Side-chain swaps in a minibinder against small nuclear ribonucleoprotein F

The target is small nuclear ribonucleoprotein F: MSFVPVNPKPFLQGLIGKPVLVRLKWGQEYKGTLQSVDSYMNLQLLNAEELVDGVKTGDLGEILIRCNNVLWVGESTV

The starting minibinder, our first working design: GYLLFPIPLPDEDEPRYIYLLIDEDDIEPGKDQTFTIPPFRDKNGRWYRATLTIDKDGTDIKTDAERLPPQ

The predicted pose of the binder on its target:
């Protein structure tokens, strides 16, 4: 059975309103509520906090993450 | 364009995934490719590593995710 990749934009749009964890290619992670996904798949997070190596390094509030910086995304549920 | 590849995490309590975002231009036909995800920590302090391998035809995808010992 072959795995099929998922179309990114509809998947990310389905996460709007949910807590997410976004890992950048450069090592930072951002945890926040996904507020919007634009036509270029840039991600707007609310109440975002930055983590490096799993350790919180700051509260950033509202941020925009450019898609080309993203390594992976996960829904951060609790 | 981009594609998302679900990678399941080894989790005894509930299924969890990370979704690796790959630019289609970075997928080279004609050889097997492995994308390595650097170690990362979940909300519970557990560390993981993961890889995703795409075969030379671009159709067979293998994932491997492993919980790491405490760092």
């Amino acid at each position: 059975m072959s795995f099929v990749p998922v179309n990114p934009k509809p998947f990310l749009q389905g996460l709007i309103g949910k807590p997410v964890l976004v890992r950048l290619k450069w090592g930072q992670e951002y945890k926040g509520t996904l507020q919007s996904v634009d036509s270029y798949m840039n991600l707007q997070l609310l109440n975002a906090e930055e983590l490096v190596d799993g350790v919180k390094t700051g509260d950033l509030g509202e941020i925009l993450i450019r898609c080309n910086n993203v390594l992976w995304v996960g829904e951060s549920t609790v | 364009g981009y594609l998302l590849f679900p990678i399941p995490l080894p989790d005894e309590d509930e299924p969890r995934y990370i979704y690796l975002l790959i630019d289609e231009d970075d997928i080279e036909p004609g050889k097997d490719q492995t994308f390595t995800i650097p170690p990362f920590r979940d909300k519970n302090g557990r560390w993981y590593r993961a890889t995703l391998t795409i075969d030379k035809d671009g159709t067979d995808i293998k994932t491997d995710a492993e919980r790491l010992p405490p760092q």

All structures and outcomes described here are computed predictions, plausible but not verified by experiment.

The first design makes the swap R16V in a binder loop, and it is predicted to be damaging. Neither arginine nor valine holds a steady contact with the target here. The binder even gains packing elsewhere, against target Gly54 and Phe3, so the contacts do not explain the result. Arg16 stays.

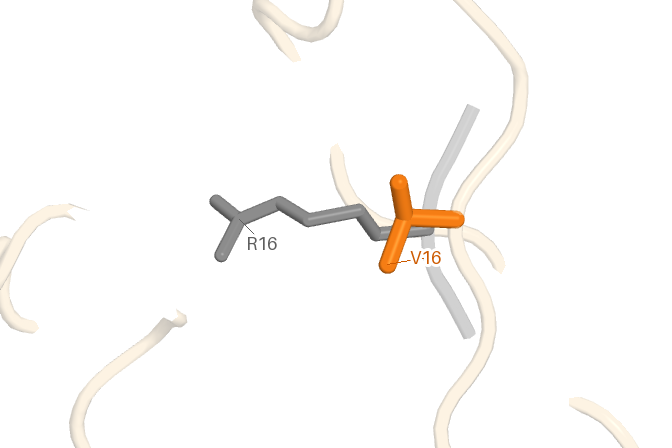
Close-up of R16V, with the old side chain gray and the new one orange; target residues, blue in these views, are too distant to be drawn here. Only one of the repeated predictions is pictured each time, with dashes for its possible hydrogen bonds; the text follows the consensus of the predictions, so the two can differ.

R46K, in the binder's fifth strand, is predicted to be tolerated, with no real change. Both side chains are positively charged and neither engages the target steadily. New contacts elsewhere, with target Val78 and Trp72, bring no evident benefit, and the swap is not kept.

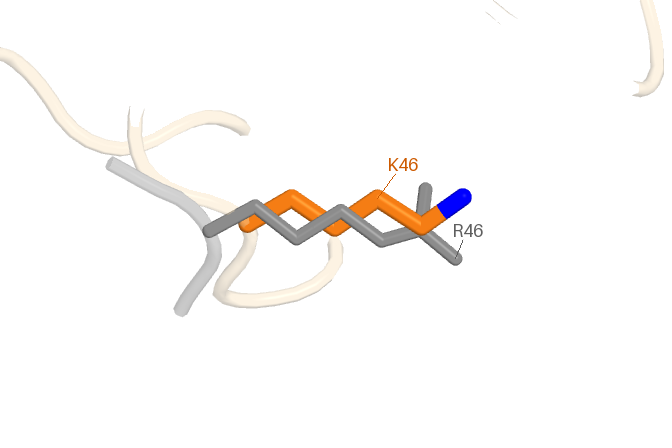
Close-up of R46K, with no target residue near enough to draw.

For Y2F, in the first strand, the prediction is severe damage. Binder Tyr2 rests against target Met41 and Cys67, whereas with phenylalanine the binder cannot be placed reliably. Only a hydroxyl is removed, which suggests that the ring's polar tip matters, although no hydrogen bond is seen for it. Tyr2 remains.

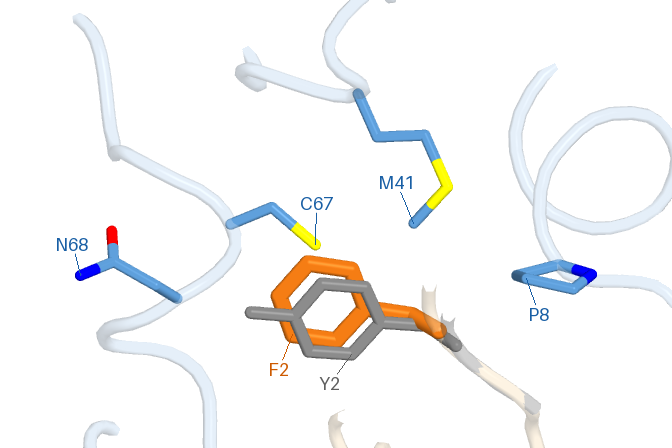
Y2F beside target Pro8, Met41, Cys67 and Asn68.

The next design combines L4Y, W47Y and I61W and is predicted to be damaging. Binder Leu4, in the first strand, lies against target Val6, Pro8, Phe11 and Leu12 and shares a backbone hydrogen bond with Val6. Tyrosine reaches target Asn7 but loses both that bond and Leu12, perhaps because its rigid ring fits the patch poorly. In the fifth strand, binder Tyr47 gives up the tryptophan's contact with target Asp53, and in the sixth, Trp61 meets target Phe3 instead of Pro5. Any of the swaps could be responsible, and none is kept.

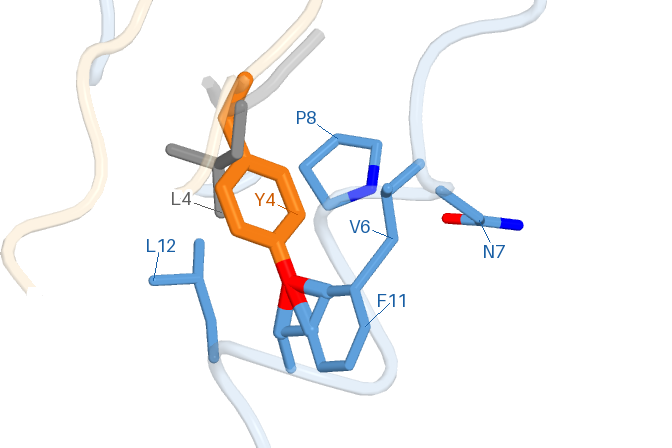
L4Y among target Val6, Asn7, Pro8, Phe11 and Leu12.

Pairing L4Q with Y19F is predicted to be severely damaging, and no dependable complex emerges. Glutamine brings a polar amide to the hydrophobic patch that binder Leu4 covers. Binder Tyr19, a second-strand residue that touches target Phe11 and pairs its backbone with Val73, loses its hydroxyl. Burying the amide is a plausible cost, but the effects cannot be separated. Both swaps are dropped.

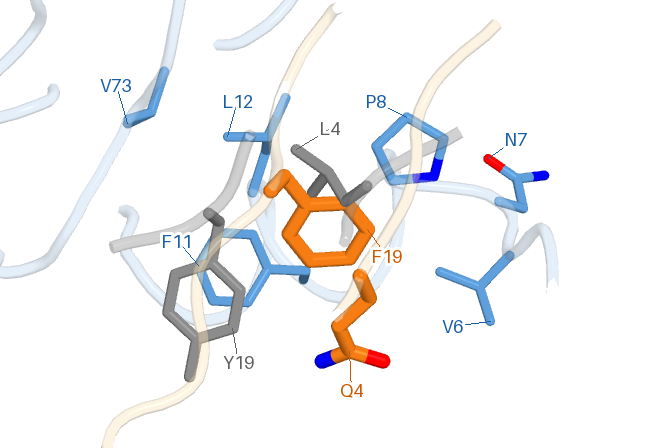
L4Q and Y19F with target Val6, Asn7, Pro8, Phe11, Leu12 and Val73.

Y17T, in the second strand, is predicted to be tolerated. Tyrosine and threonine each only graze target Gly74, so the ring seems to add little to the interface. With nothing gained, the working design keeps Tyr17.

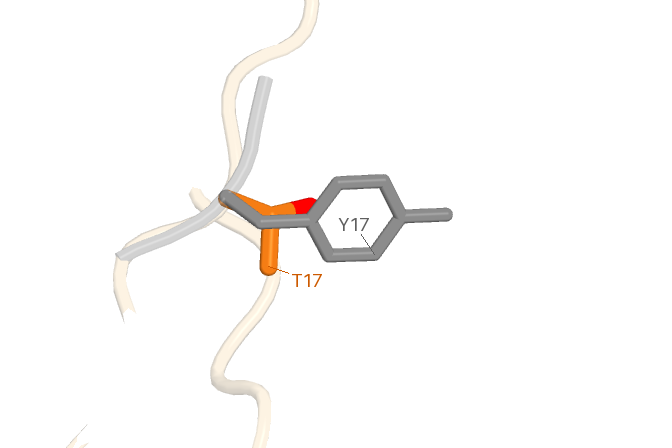
Close-up of Y17T, with no target residue in drawing range.

At the same position, Y17L is predicted to do severe damage. The light touch on target Gly74 gives way to a complex with no reliable arrangement. So marginal a contact cannot explain this. Tyrosine and threonine both carry a hydroxyl and suit strands well, so leucine may affect the binder's own structure. It is not adopted.

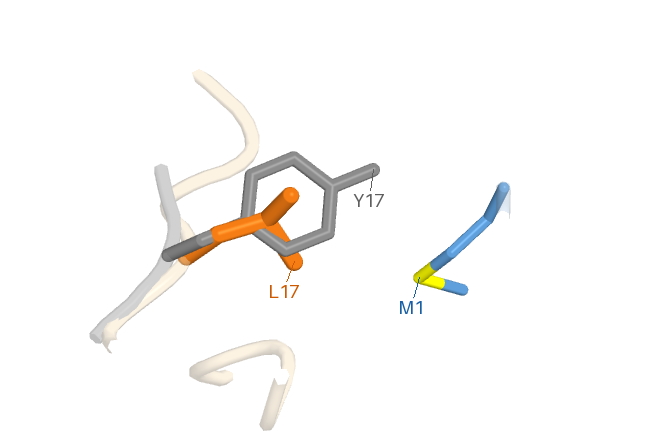
Y17L with target Met1.

A design with L4R and I18F is predicted to be severely damaging, leaving the binder's placement uncertain. Arginine brings a charge to the nonpolar patch around target Phe11, while phenylalanine adds bulk where binder Ile18, in the second strand, meets target Trp72. Either could upset the fit, and both are discarded.

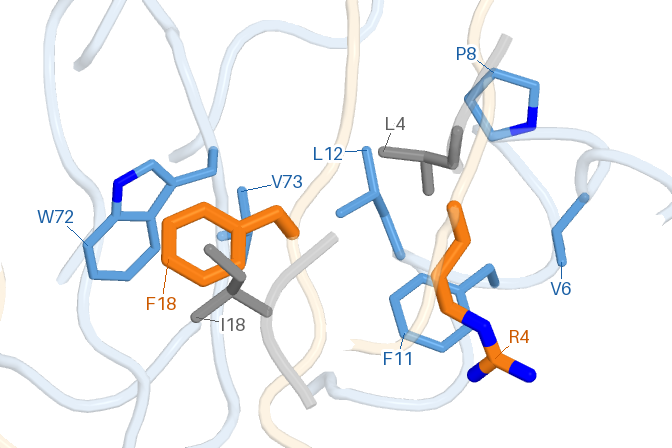
L4R and I18F laid onto the earlier design's pose, with target Val6, Pro8, Phe11, Leu12, Trp72 and Val73.

Made together, Y2E, I18S and R41E are predicted to be highly damaging, with no trustworthy model of the complex. Glutamate replaces the ring lying on target Met41 and Cys67, and serine offers target Trp72 far less nonpolar surface than isoleucine does. Binder Arg41, in the fourth strand, brushes target Glu29 and Gly54, so reversing its charge could add repulsion. The blame cannot be divided, and the working design is unchanged.

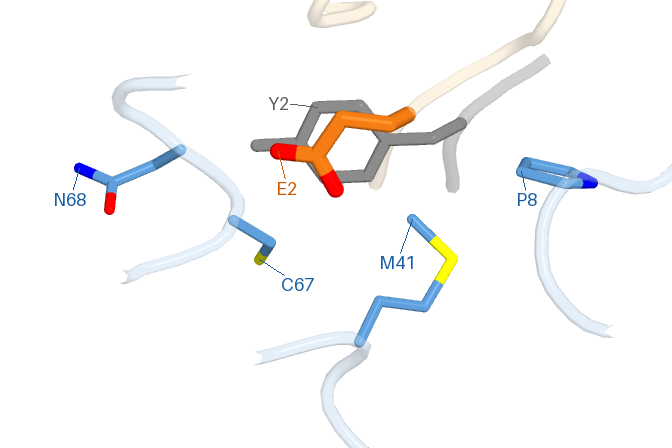
Y2E beside target Pro8, Met41, Cys67 and Asn68.

L4M, on its own, is predicted to be advantageous. Methionine preserves the backbone hydrogen bond with target Val6 and covers the same Val6, Pro8, Phe11 and Leu12, while binder Arg16 gains a contact with target Val78. Since its partners are unchanged, the reason can only be inferred: a flexible, nonpolar chain may settle into this patch more closely than branched leucine. Met4 enters the working design.

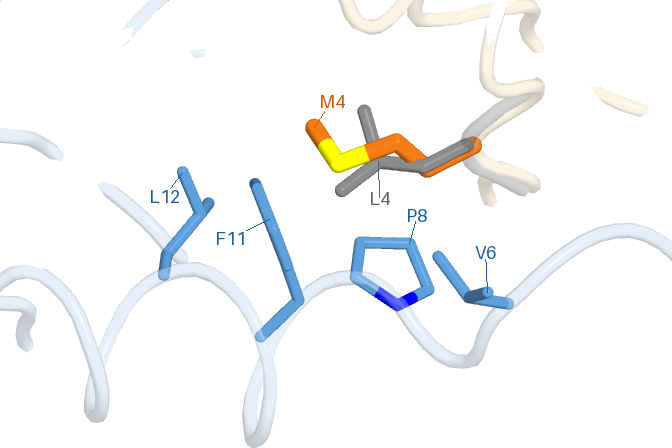
L4M among target Val6, Pro8, Phe11 and Leu12.

The next design carries K62T and T63S, neighbors in the sixth strand, and the pair is predicted to be advantageous. Binder Lys62 only skims target Met1, and threonine makes no steady contact in this model. Binder Ser63 lies against target Phe3 just as threonine did, and the contact between binder Arg16 and target Val78 disappears. These contacts do not account for the gain, though smaller side chains might leave more room for the target's N-terminal tail. Both swaps are carried forward.

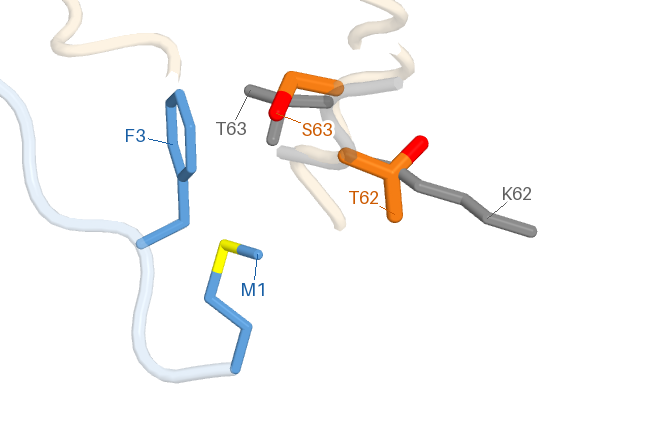
T63S and K62T with target Met1 and Phe3.

For P39W, F40M and K43Y together, the prediction is heavy damage. Binder Pro39, in a loop, hydrogen bonds through its backbone to target Arg23, and binder Phe40, in the fourth strand, sits against target Trp72. Their replacements lose both interactions and merely graze Arg23. At loop position 43, tyrosine trades target Thr77 and Val78 for Leu21, Gly74, Glu75 and Ser76. The new packing apparently fails to make up for what is lost, and none of the swaps is kept.

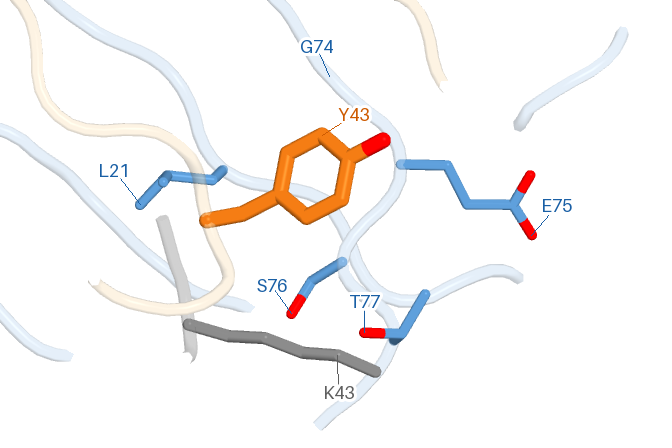
K43Y, with the old binder laid onto the new pose, beside target Leu21, Gly74, Glu75, Ser76 and Thr77.

Combining L3F in the first strand with F35W and I37V in the third is predicted to be advantageous. Binder Phe3 touches target Pro5 and Pro8 only lightly, much as leucine did. Position 35 has no steady target contact with either ring, and binder Val37 skims target Trp72, where isoleucine also reached Leu71. Elsewhere, binder Pro6 gains packing on target Val6, while binder Leu21 loses target Pro8. The benefit may be indirect, through the binder's internal packing, and no single swap can be credited. All three join the working design.

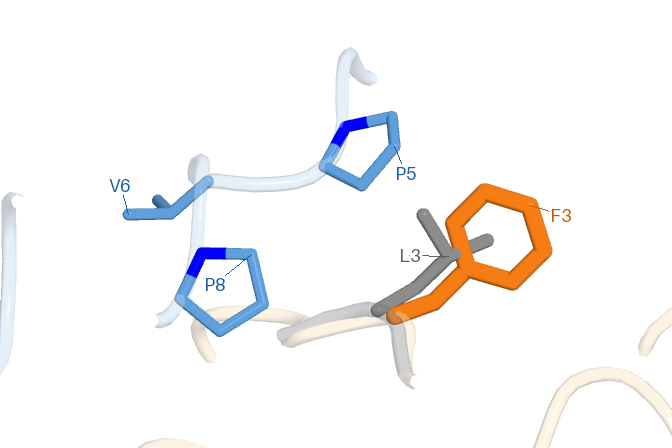
L3F near target Pro5, Val6 and Pro8.

The single swap F40E is predicted to be severely damaging. Glutamate forms a salt bridge with target Arg23, but it abandons the ring's packing on target Trp72 and sits close to the like charge of target Glu29. The binder also loses the hydrogen bond from its Pro39 to target Arg23, along with packing on target Gly54 and Asp53. A salt bridge seems a poor exchange for the aromatic contact and its surroundings, and Phe40 stays.

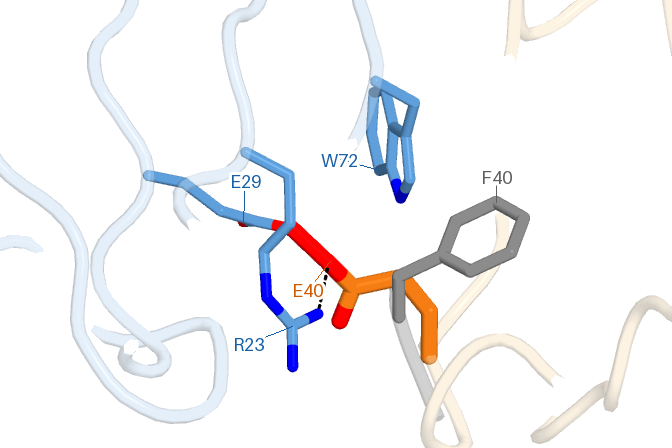
F40E with target Arg23, Glu29 and Trp72.

Another design restores leucine with F3L and adds R16V, and it is predicted to do severe damage. The binder can no longer be positioned with confidence, although its Phe3 only brushes target Pro5 and Pro8 and its Arg16 has no steady partner. The contacts offer no explanation. R16V was already damaging alone, so the loss cannot simply be assigned to position 3. Neither swap is kept.

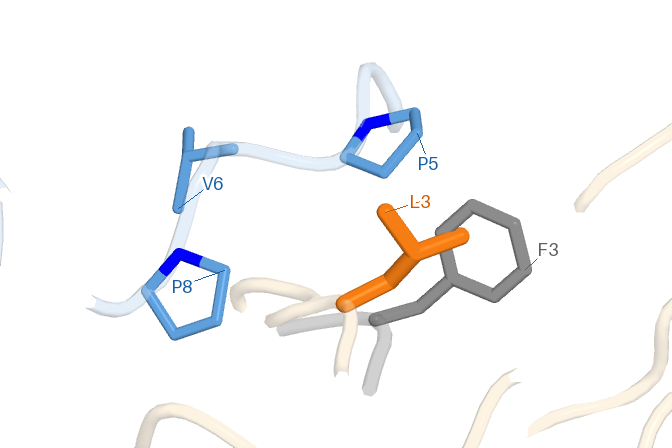
F3L near target Pro5, Val6 and Pro8.

G58L, in a binder loop, is predicted to be tolerated and essentially neutral. Neither glycine nor leucine holds a contact with the target, and binder Leu21 regains target Pro8 without evident benefit. The working design keeps Gly58.

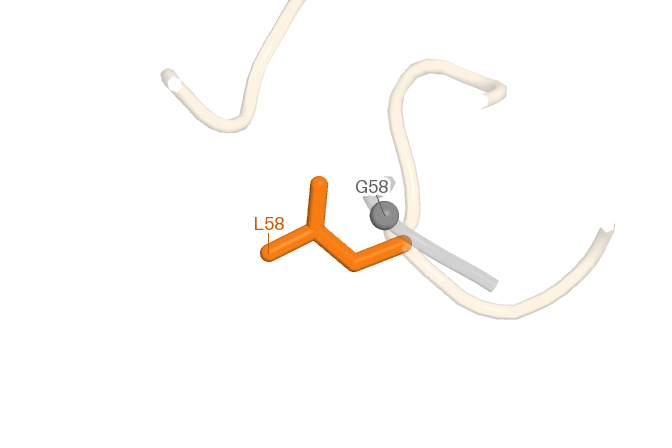
Close-up of G58L, with no target residue close enough to draw.

The best design overall carries L3F, L4M, F35W, I37V, K62T and T63S. It is predicted to be a large improvement on the start, and its interface is modelled with confidence.

Its sequence is: GYFMFPIPLPDEDEPRYIYLLIDEDDIEPGKDQTWTVPPFRDKNGRWYRATLTIDKDGTDITSDAERLPPQ

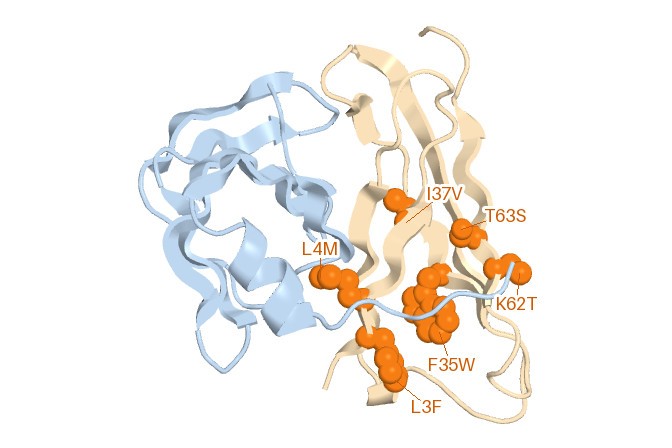
The whole final complex, with the target pale blue, the binder pale orange and the side chains that differ from the start as orange spheres.

Against this target, the predictions favor a binder that surrounds backbone pairing with nonpolar packing. Binder Tyr19 and Leu21 hydrogen bond to the backbone of target Val73 and Leu71, and binder position 4 does the same with target Val6. That position also covers target Pro8, Phe11 and Leu12 and is best served by a flexible hydrophobic side chain: methionine is the only swap predicted to help on its own, while tyrosine, glutamine and arginine each appear only in damaging combinations. Binder position 2 favors tyrosine, hydroxyl included, against target Met41 and Cys67.

Around target Trp72, the predictions favor phenylalanine at binder position 40 and keeping isoleucine at 18, with binder Pro39 presenting its backbone to target Arg23. Small polar residues at binder positions 62 and 63 are favored as a pair beside the target's N-terminal tail, and binder Phe3, Trp35 and Val37 are favored as a group. The predictions argue against putting charged or strongly polar groups on the hydrophobic patches, and against an acidic side chain near target Glu29, even one that gains a salt bridge. They also disfavor valine at binder position 16 and leucine at 17, so a position with little target contact is not necessarily free to change.